User: A tyrosine on a short strand, next to a group of helices, marks this site on Streptococcus phosphoglycerate mutase. What does an antibody Fv need to bind there?

Target, possibly one domain: MKISKNWFVRFEPNFQSSQKTILYNKLNGDLYELSEVYFDFINNINQKKEFSILIMKKYNINQSDVEQISKTILENLISLGVILND

Starting Fv: VH: EVQLVESGGGLVKPGGSLRLSCAASGFDFSRFFMHWVRQTPEKRLEWVATINRAGTRTYFPDSVKGRFTISRDNAKNSLYLQMNSLRAEDTAVYYCARLLLFNSSRPEDNEDVWGQGTTVTVSS VL: DIVMTQTPLSLSVTPGQPASISCKSSQRVFDIVDGNTINWYLQKPGQSPQLLIYYISNRASGVPDRFSGSGSGTDFTLKISRVEAEDVGVYYCMQTQGLLITFGGGTKVEIK

In silico complex, binder last:
Amino acid sequence: MKISKNWFVRFEPNFQSSQKTILYNKLNGDLYELSEVYFDFINNINQKKEFSILIMKKYNINQSDVEQISKTILENLISLGVILND
Amino acid sequence: EVQLVESGGGLVKPGGSLRLSCAASGFDFSRFFMHWVRQTPEKRLEWVATINRAGTRTYFPDSVKGRFTISRDNAKNSLYLQMNSLRAEDTAVYYCARLLLFNSSRPEDNEDVWGQGTTVTVSS
Amino acid sequence: DIVMTQTPLSLSVTPGQPASISCKSSQRVFDIVDGNTINWYLQKPGQSPQLLIYYISNRASGVPDRFSGSGSGTDFTLKISRVEAEDVGVYYCMQTQGLLITFGGGTKVEIK
Repeated sequence: MKISKNWFVRFEPNFQSSQKTILYNKLNGDLYELSEVYFDFINNINQKKEFSILIMKKYNINQSDVEQISKTILENLISLGVILND
Repeated sequence: EVQLVESGGGLVKPGGSLRLSCAASGFDFSRFFMHWVRQTPEKRLEWVATINRAGTRTYFPDSVKGRFTISRDNAKNSLYLQMNSLRAEDTAVYYCARLLLFNSSRPEDNEDVWGQGTTVTVSS
Repeated sequence: DIVMTQTPLSLSVTPGQPASISCKSSQRVFDIVDGNTINWYLQKPGQSPQLLIYYISNRASGVPDRFSGSGSGTDFTLKISRVEAEDVGVYYCMQTQGLLITFGGGTKVEIK
């Protein structure tokens, strides 16, 4: 899996009093304000165990829930075109 | 004015095929995921299909997978649903919809848009 | 598959009285994940569904403040603080999880 060259990804720790993952499409100007966990996923792309350990501690998430959360984030990023997976 | 208008509904025999169309106006169609949602005679709402902005990825529930195809033509601001091997349980009002999925920094993008629906009746 | 259980199936409400509609999901909603949420819709007689509440508790544009949403985990509630004649219709909850979309069975609200 890799990040599309058409997308800029930035973490904003103080965006309107919250933490946001900013996704910007360089081709069409689309701009999304997603939760911090999306940056954690992108920053640990292809590192499933490291991502799982991180979010369990950071967000107090059970191991059983990590798979559902990971699948949801991945599918959303693929559907937006941010992650290329064939 | 932001608008979605469905067409192509009608009466079809079981096993038949039907193609629905949806014309979009008043917004930049190519920037949005598009959806079909149907409402059964019992008034249940059922998600039917989703297509991404580029038309390169499509998503379906198991109940219609393999029978229905969703497509879009961004140059014509049009969305389509091809329905094959129709069954009695596919009888419904079919809505074209732009559903709020992801938070955008443009407030006007953080809205739903629904068409008026087109009726499909599958009956012997 | 996600199962959304919506209760009650119908409400008959005296005008000016409160109403409450419950939606229970077979799968947890993780509010830290955009695209995994609960929305609420109203379908007035003869109309298409309209968005009332998105992301559990945010009112859509033009929705009166007598409507509020709440909940977490698997249990979600829509409240109407004072029911008015224009609130008649069928209310639906909807869960998104990834690109999977599931609606509740609906709650018909009528005026007594």

Advisor: Every gain, loss or tie here is a computed estimate, as is every structure, and none is measured. Numbering runs sequentially along each chain. Antibody residues are marked heavy or light; all others are the target's.

User: Imagine the start with heavy S105I + light N36R. How would its affinity compare?

Advisor: Heavy Ser105 pairs backbones with Leu31 and touches Glu33; light Asn36 grazes Gln68 and Thr72. Predicted affinity is comparable, so the start remains the running best. Isoleucine adds Phe15, Ile22 and Tyr32, while arginine just reaches Asn76. The extra packing brings no evident benefit.

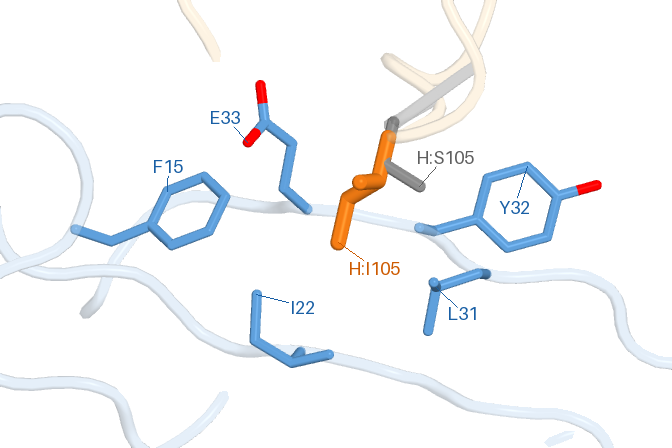
Heavy S105I beside Phe15, Ile22 and Leu31, with the old side chain gray, the new orange and the target blue. In every panel, a dashed line is a polar contact in that particular model; the text goes by what most predictions agree on, which may be fewer bonds.

User: Is heavy R106S + light F30R expected to increase affinity?

Advisor: Heavy Arg106 brushes Gly29; light Phe30 lies against Asp65, Gln68 and Ile69. No, a decrease is expected. Serine loses contact, and the new arginine forms a salt bridge with Asp65 but leaves Gln68. Charge may substitute poorly for aromatic packing here.

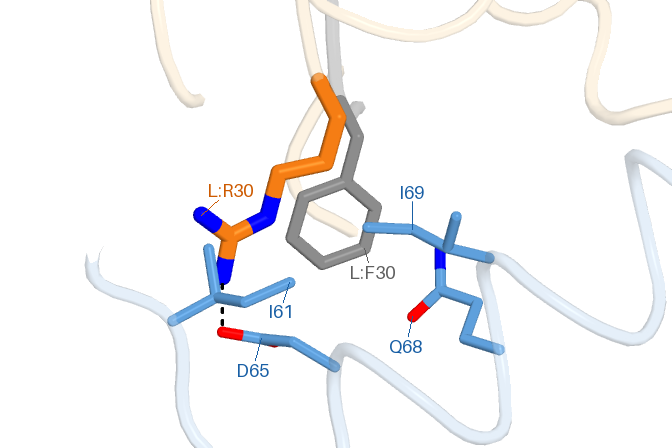
Light F30R beside Asp65, Gln68 and Ile69.

User: Does heavy N52F + light I32F improve binding?

Advisor: Heavy Asn52 skims Ser79; light Ile32 touches Tyr59 and hydrogen-bonds to Ser35 through its backbone. Yes, predicted binding improves, making this the running best. Heavy Phe52 rests on Ser79, and light Phe32 spans Val37, Tyr59, Ile61 and Ile69. Filling that hydrophobic patch plausibly helps, though neither change is isolated.

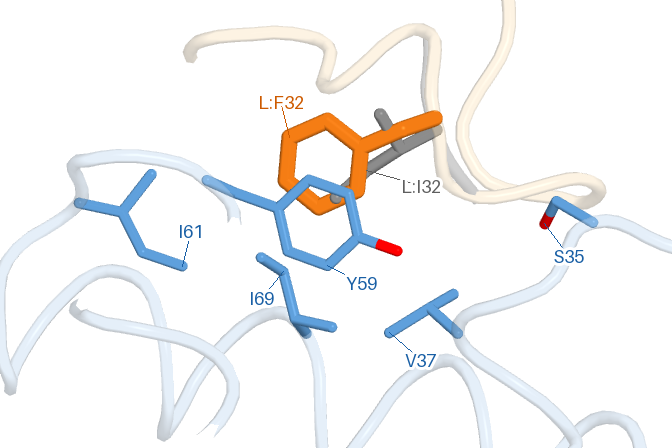
Light I32F beside Val37, Tyr59, Ile61 and Ile69.

User: Suppose only heavy R106H is added. How does affinity compare?

Advisor: Heavy Arg106 now bonds to Gly29's backbone and pairs with Asp30. Modelled affinity is roughly unchanged, so arginine stays. Histidine only grazes Gly29 and Leu31, suggesting those polar links contribute little.

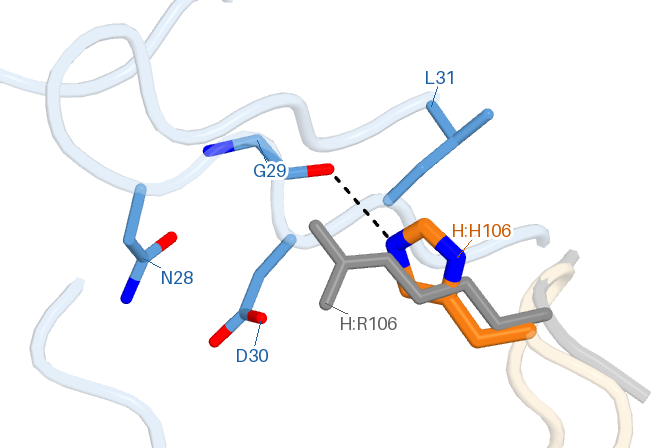
Heavy R106H beside Gly29, Asp30 and Leu31.

User: Should heavy F102L + light G98S raise affinity?

Advisor: Heavy Phe102 contacts Tyr32, Asn76 and Leu80; light Gly98 skims Thr72, Glu75 and Asn76. No shift is expected, and neither is kept. Leucine loses Tyr32, while serine meets Lys71 and Thr72 and bonds to Glu75, possibly compensating.

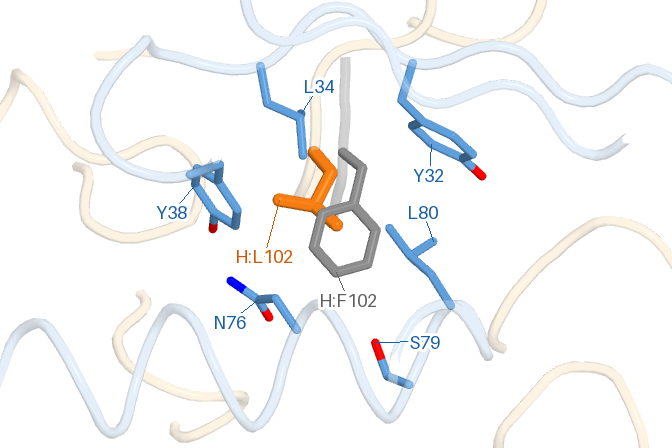
Heavy F102L beside Tyr32, Asn76 and Leu80.

User: Does heavy R57Y + light N36D help binding?

Advisor: Heavy Arg57 just reaches Ile78, as light Asn36 does Gln68 and Thr72. No, predicted binding worsens. Tyrosine finds no lasting contact and aspartate stays peripheral, so the contacts leave this unexplained.

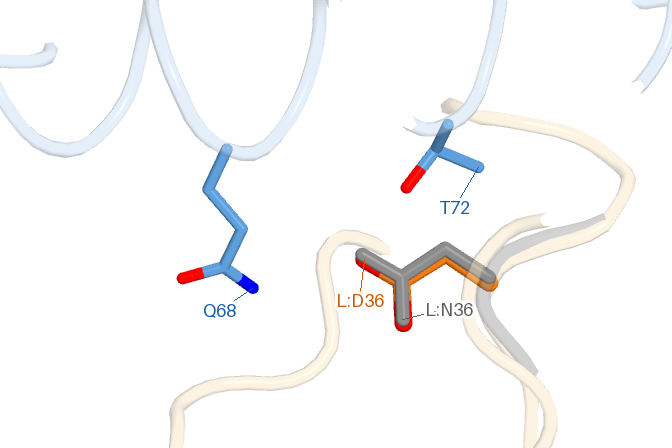
Light N36D beside Gln68 and Thr72.

User: Picture heavy R57Y alone, replacing that faint Ile78 contact. How does it compare?

Advisor: Computed affinity is comparable, and arginine stays. Tyrosine again has no stable partner. That implicates light N36D in the previous decline, perhaps because an acidic surface disfavors more negative charge.

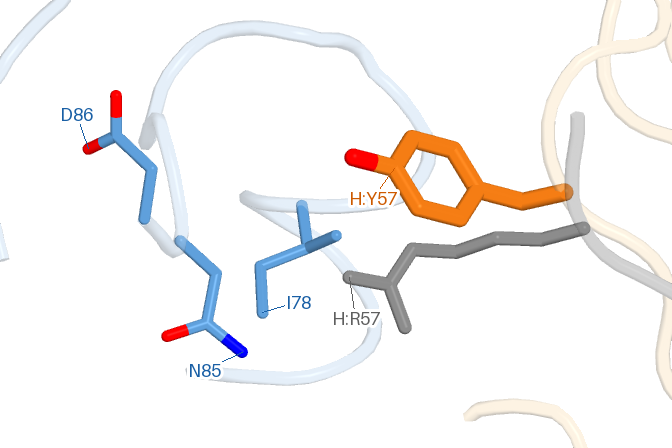
Heavy R57Y beside Ile78, Asn85 and Asp86.

User: Is an increase expected from heavy F52N + heavy N103K?

Advisor: Heavy Phe52 rests on Ser79; heavy Asn103 here brushes Tyr32, Glu33 and Leu34. Yes, an increase is expected, and both carry forward. The restored asparagine bonds to Ser79's backbone, lysine pairs backbones with Glu33, and heavy Tyr59 gains a bond to Glu75. These hydrogen bonds may together explain it.

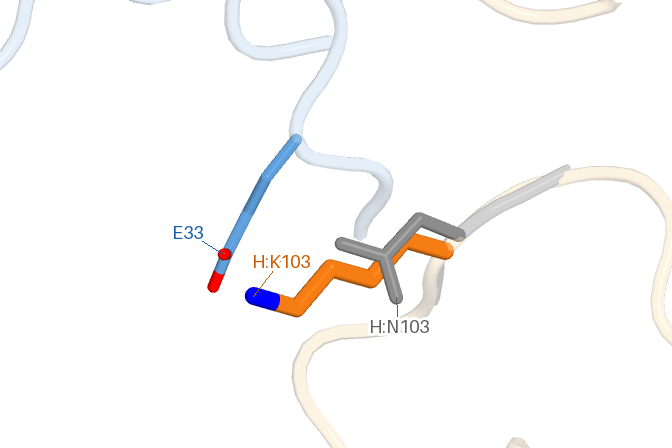
Heavy N103K beside Glu33.

User: Does heavy F33Y + heavy Y59F strengthen binding?

Advisor: Heavy Phe33 covers Ser79 and Leu80; heavy Tyr59 bonds to Glu75 and touches Ser79. No, modelled binding weakens. Heavy Tyr33 bonds to the Ser79 and Leu80 backbones, but heavy Phe59 cannot bond to Glu75, and heavy Asn52 loses its hydrogen bond. The trade appears unfavorable.

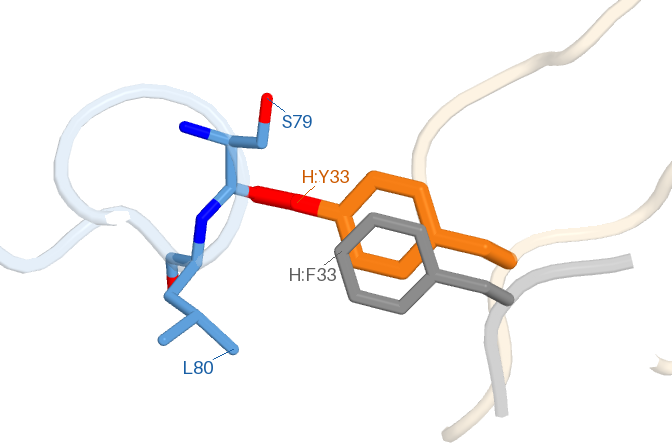
Heavy F33Y beside Ser79 and Leu80.

User: Imagine the running best with light Q97V. Where would affinity stand?

Advisor: Light Gln97 leans on Gln68. Predicted affinity is about level, so glutamine stays. Valine merely skims Gln68 and Thr72, suggesting that this contact matters little.

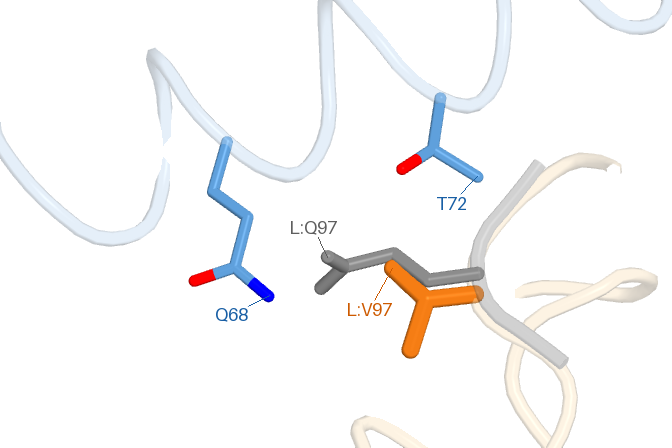
Light Q97V beside Gln68 and Thr72.

User: Is heavy K103G expected to raise affinity?

Advisor: Heavy Lys103 pairs backbones with Glu33. No, no shift is expected, and lysine remains. Glycine hardly contacts Glu33, and heavy Ser105 loses its Leu31 bond, so this strand pairing seems dispensable.

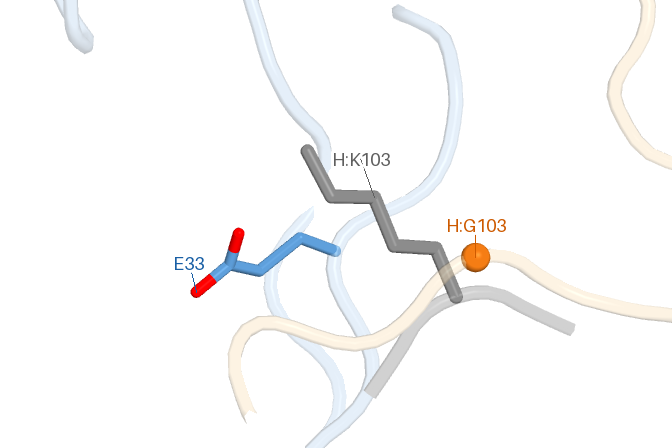
Heavy K103G beside Glu33.

User: Does heavy F102T + light F30M improve binding?

Advisor: Heavy Phe102 sits among Tyr32, Leu34, Asn76 and Leu80; light Phe30 covers Asp65, Gln68 and Ile69. No, predicted binding is far worse. Threonine retains only Tyr32, and methionine loses Gln68. Stripping packing from two patches probably hurts, though the blame cannot be divided.

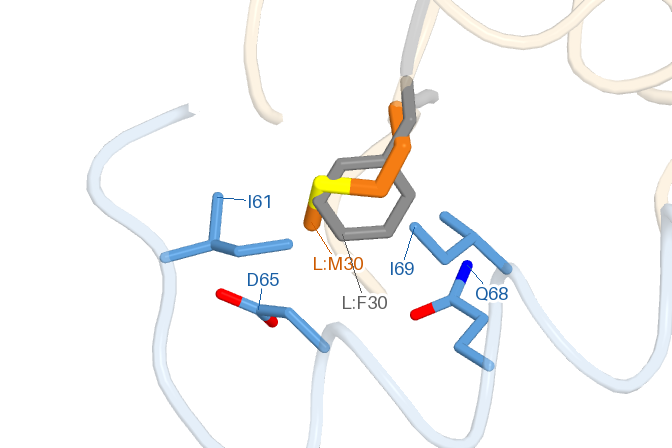
Light F30M beside Asp65, Gln68 and Ile69.

User: How would a design differing only by heavy R53P compare?

Advisor: Heavy Arg53 forms a salt bridge with Asp30 and bonds to Tyr32 and Leu80's backbone. Predicted affinity is higher, giving a new running best. Proline only brushes Ser79, while heavy Arg57 gains a salt bridge with Glu75. Local contacts do not explain the gain; proline may favor a useful loop shape.

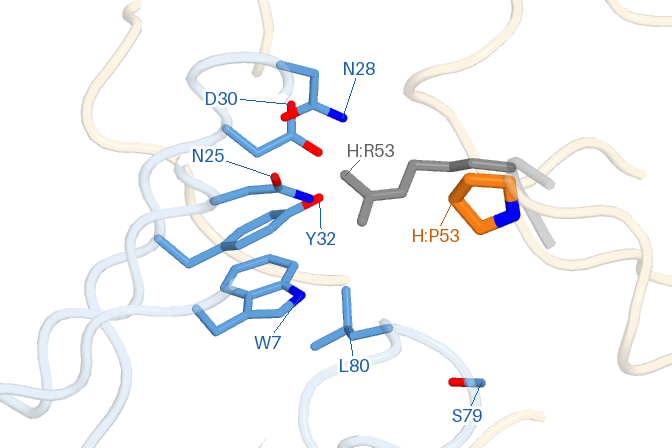
Heavy R53P beside Asp30, Tyr32, Ser79 and Leu80.

User: Should heavy S104L + light F32E increase affinity?

Advisor: Heavy Ser104 bonds to Leu31's backbone; light Phe32 fills the patch around Val37. No difference is expected, and neither is adopted. Glutamate leaves the patch but keeps the backbone bond to Ser35. Leucine's new packing against Asp30 and Tyr32 may offset the loss.

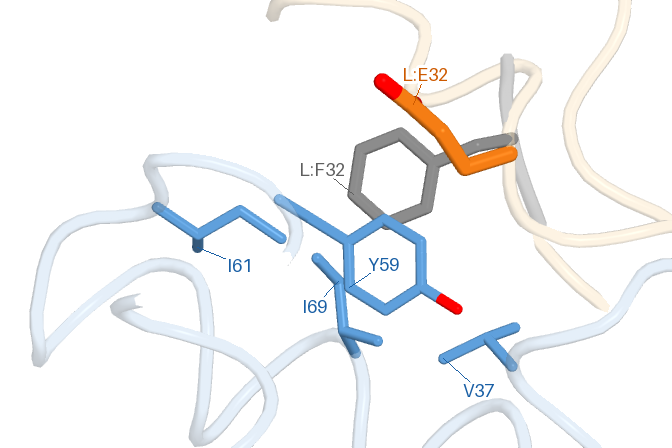
Light F32E beside Val37, Tyr59, Ile61 and Ile69.

User: Does heavy F33Y + light D34T help binding?

Advisor: Heavy Phe33 covers Ser79 and Leu80. Light Asp34 nestles against Leu34 and Tyr38, bonding to Ser35 and, through its backbone, Tyr38 and Asn76. No, the prediction is roughly neutral, so neither is kept. Tyrosine adds bonds to Ser79 and Leu80, and threonine preserves most of aspartate's network, probably why it is tolerated.

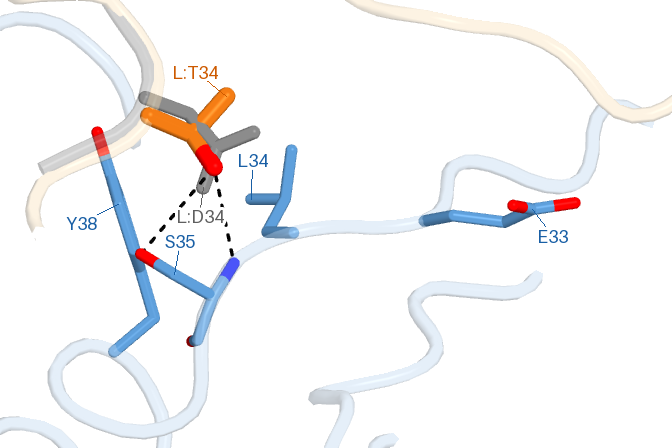
Light D34T beside Leu34, Ser35 and Tyr38.

User: Imagine heavy N52D + light D34K. How would affinity compare?

Advisor: Heavy Asn52 bonds to Ser79's backbone, and light Asp34 holds that Ser35 network. Computed affinity is far lower. The new aspartate scarcely reaches Ser79, and lysine only grazes Ser35 and Tyr38. Lost hydrogen bonds at either position could be responsible.

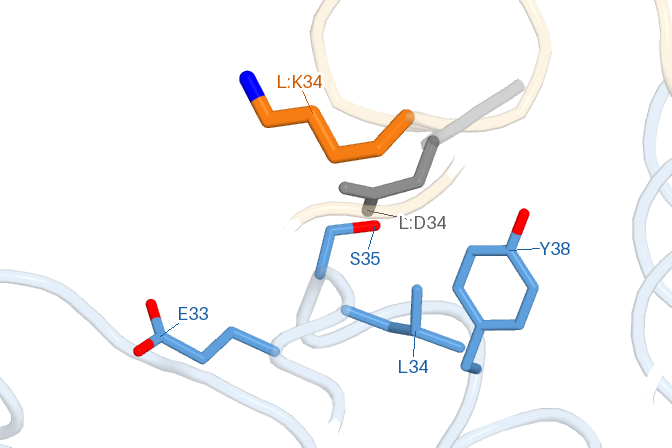
Light D34K beside Leu34, Ser35 and Tyr38.

User: Is heavy R57W + light D34F expected to increase affinity?

Advisor: Heavy Arg57 pairs with Glu75 and touches Ile78; light Asp34 bonds to Ser35, Tyr38 and Asn76. No, a large decrease is expected. Tryptophan rests on Ser79, and phenylalanine meets Tyr38, Ile69, Thr72 and Ile73. This packing apparently cannot replace the polar links.

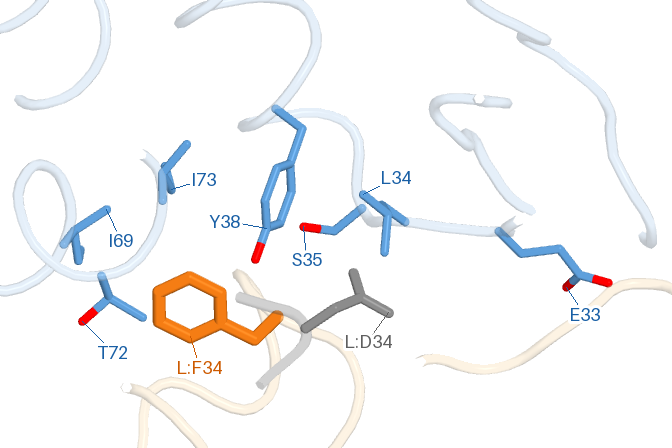
Light D34F beside Tyr38, Ile69, Thr72 and Ile73.

User: Does heavy K103V + light F32P improve binding?

Advisor: Heavy Lys103 now holds Glu33 by backbone bond and salt bridge; light Phe32 fills its patch and bonds to Ser35. No, predicted binding worsens. Valine keeps only the backbone bond, and proline loses contact. Since glycine is tolerated at heavy 103, proline, which lacks a backbone NH, is the likelier cause.

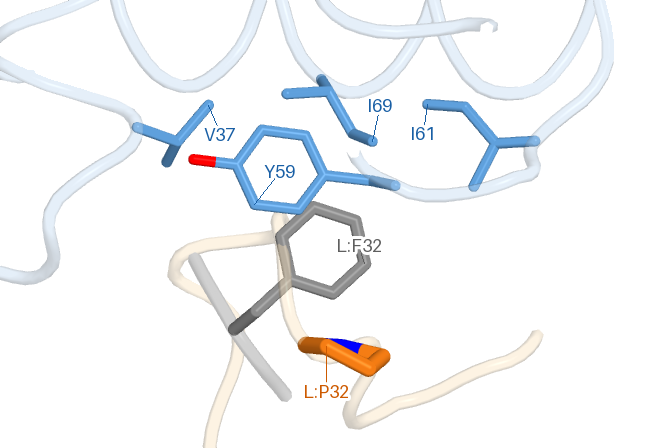
Light F32P beside Val37, Tyr59, Ile61 and Ile69.

User: Which design is best overall?

Advisor: The start with heavy R53P + heavy N103K + light I32F. It is predicted to bind far better than the start, with a confidently modelled interface.

Its sequence: VH: EVQLVESGGGLVKPGGSLRLSCAASGFDFSRFFMHWVRQTPEKRLEWVATINPAGTRTYFPDSVKGRFTISRDNAKNSLYLQMNSLRAEDTAVYYCARLLLFKSSRPEDNEDVWGQGTTVTVSS VL: DIVMTQTPLSLSVTPGQPASISCKSSQRVFDFVDGNTINWYLQKPGQSPQLLIYYISNRASGVPDRFSGSGSGTDFTLKISRVEAEDVGVYYCMQTQGLLITFGGGTKVEIK

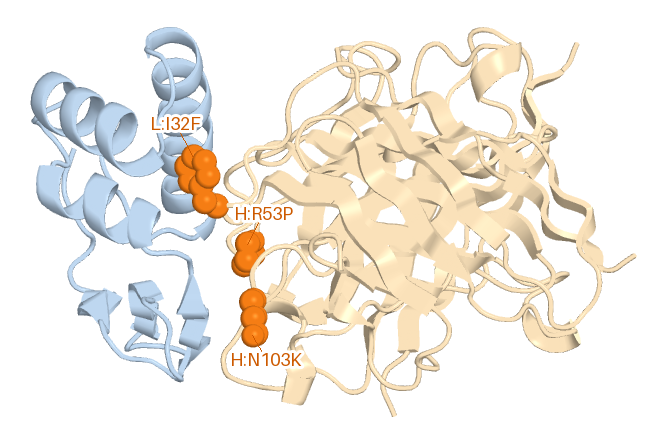
The final complex, with the target pale blue, the antibody pale orange and side chains differing from the start as orange spheres.

User: What does this target want from a binder?

Advisor: The predictions favor a small hydrogen-bonding residue at light 34, aspartate or threonine, against Ser35 and Tyr38. Around it they favor hydrophobic packing: light Phe30 and light Phe32 near Ile69, and heavy Phe33 and heavy Phe102 near Leu80. Heavy Asn52 and heavy Tyr59 supply hydrogen bonds to Ser79 and Glu75, and proline suits heavy 53 better than arginine. Heavy 57, 103 and 106 and light 97 each tolerate a substitution.

They disfavor long or bulky residues at light 34, proline at light 32, aspartate at light 36, and losing the rings at heavy 102 and light 30 together. Those cautions come from paired changes, so each residue's share remains an inference.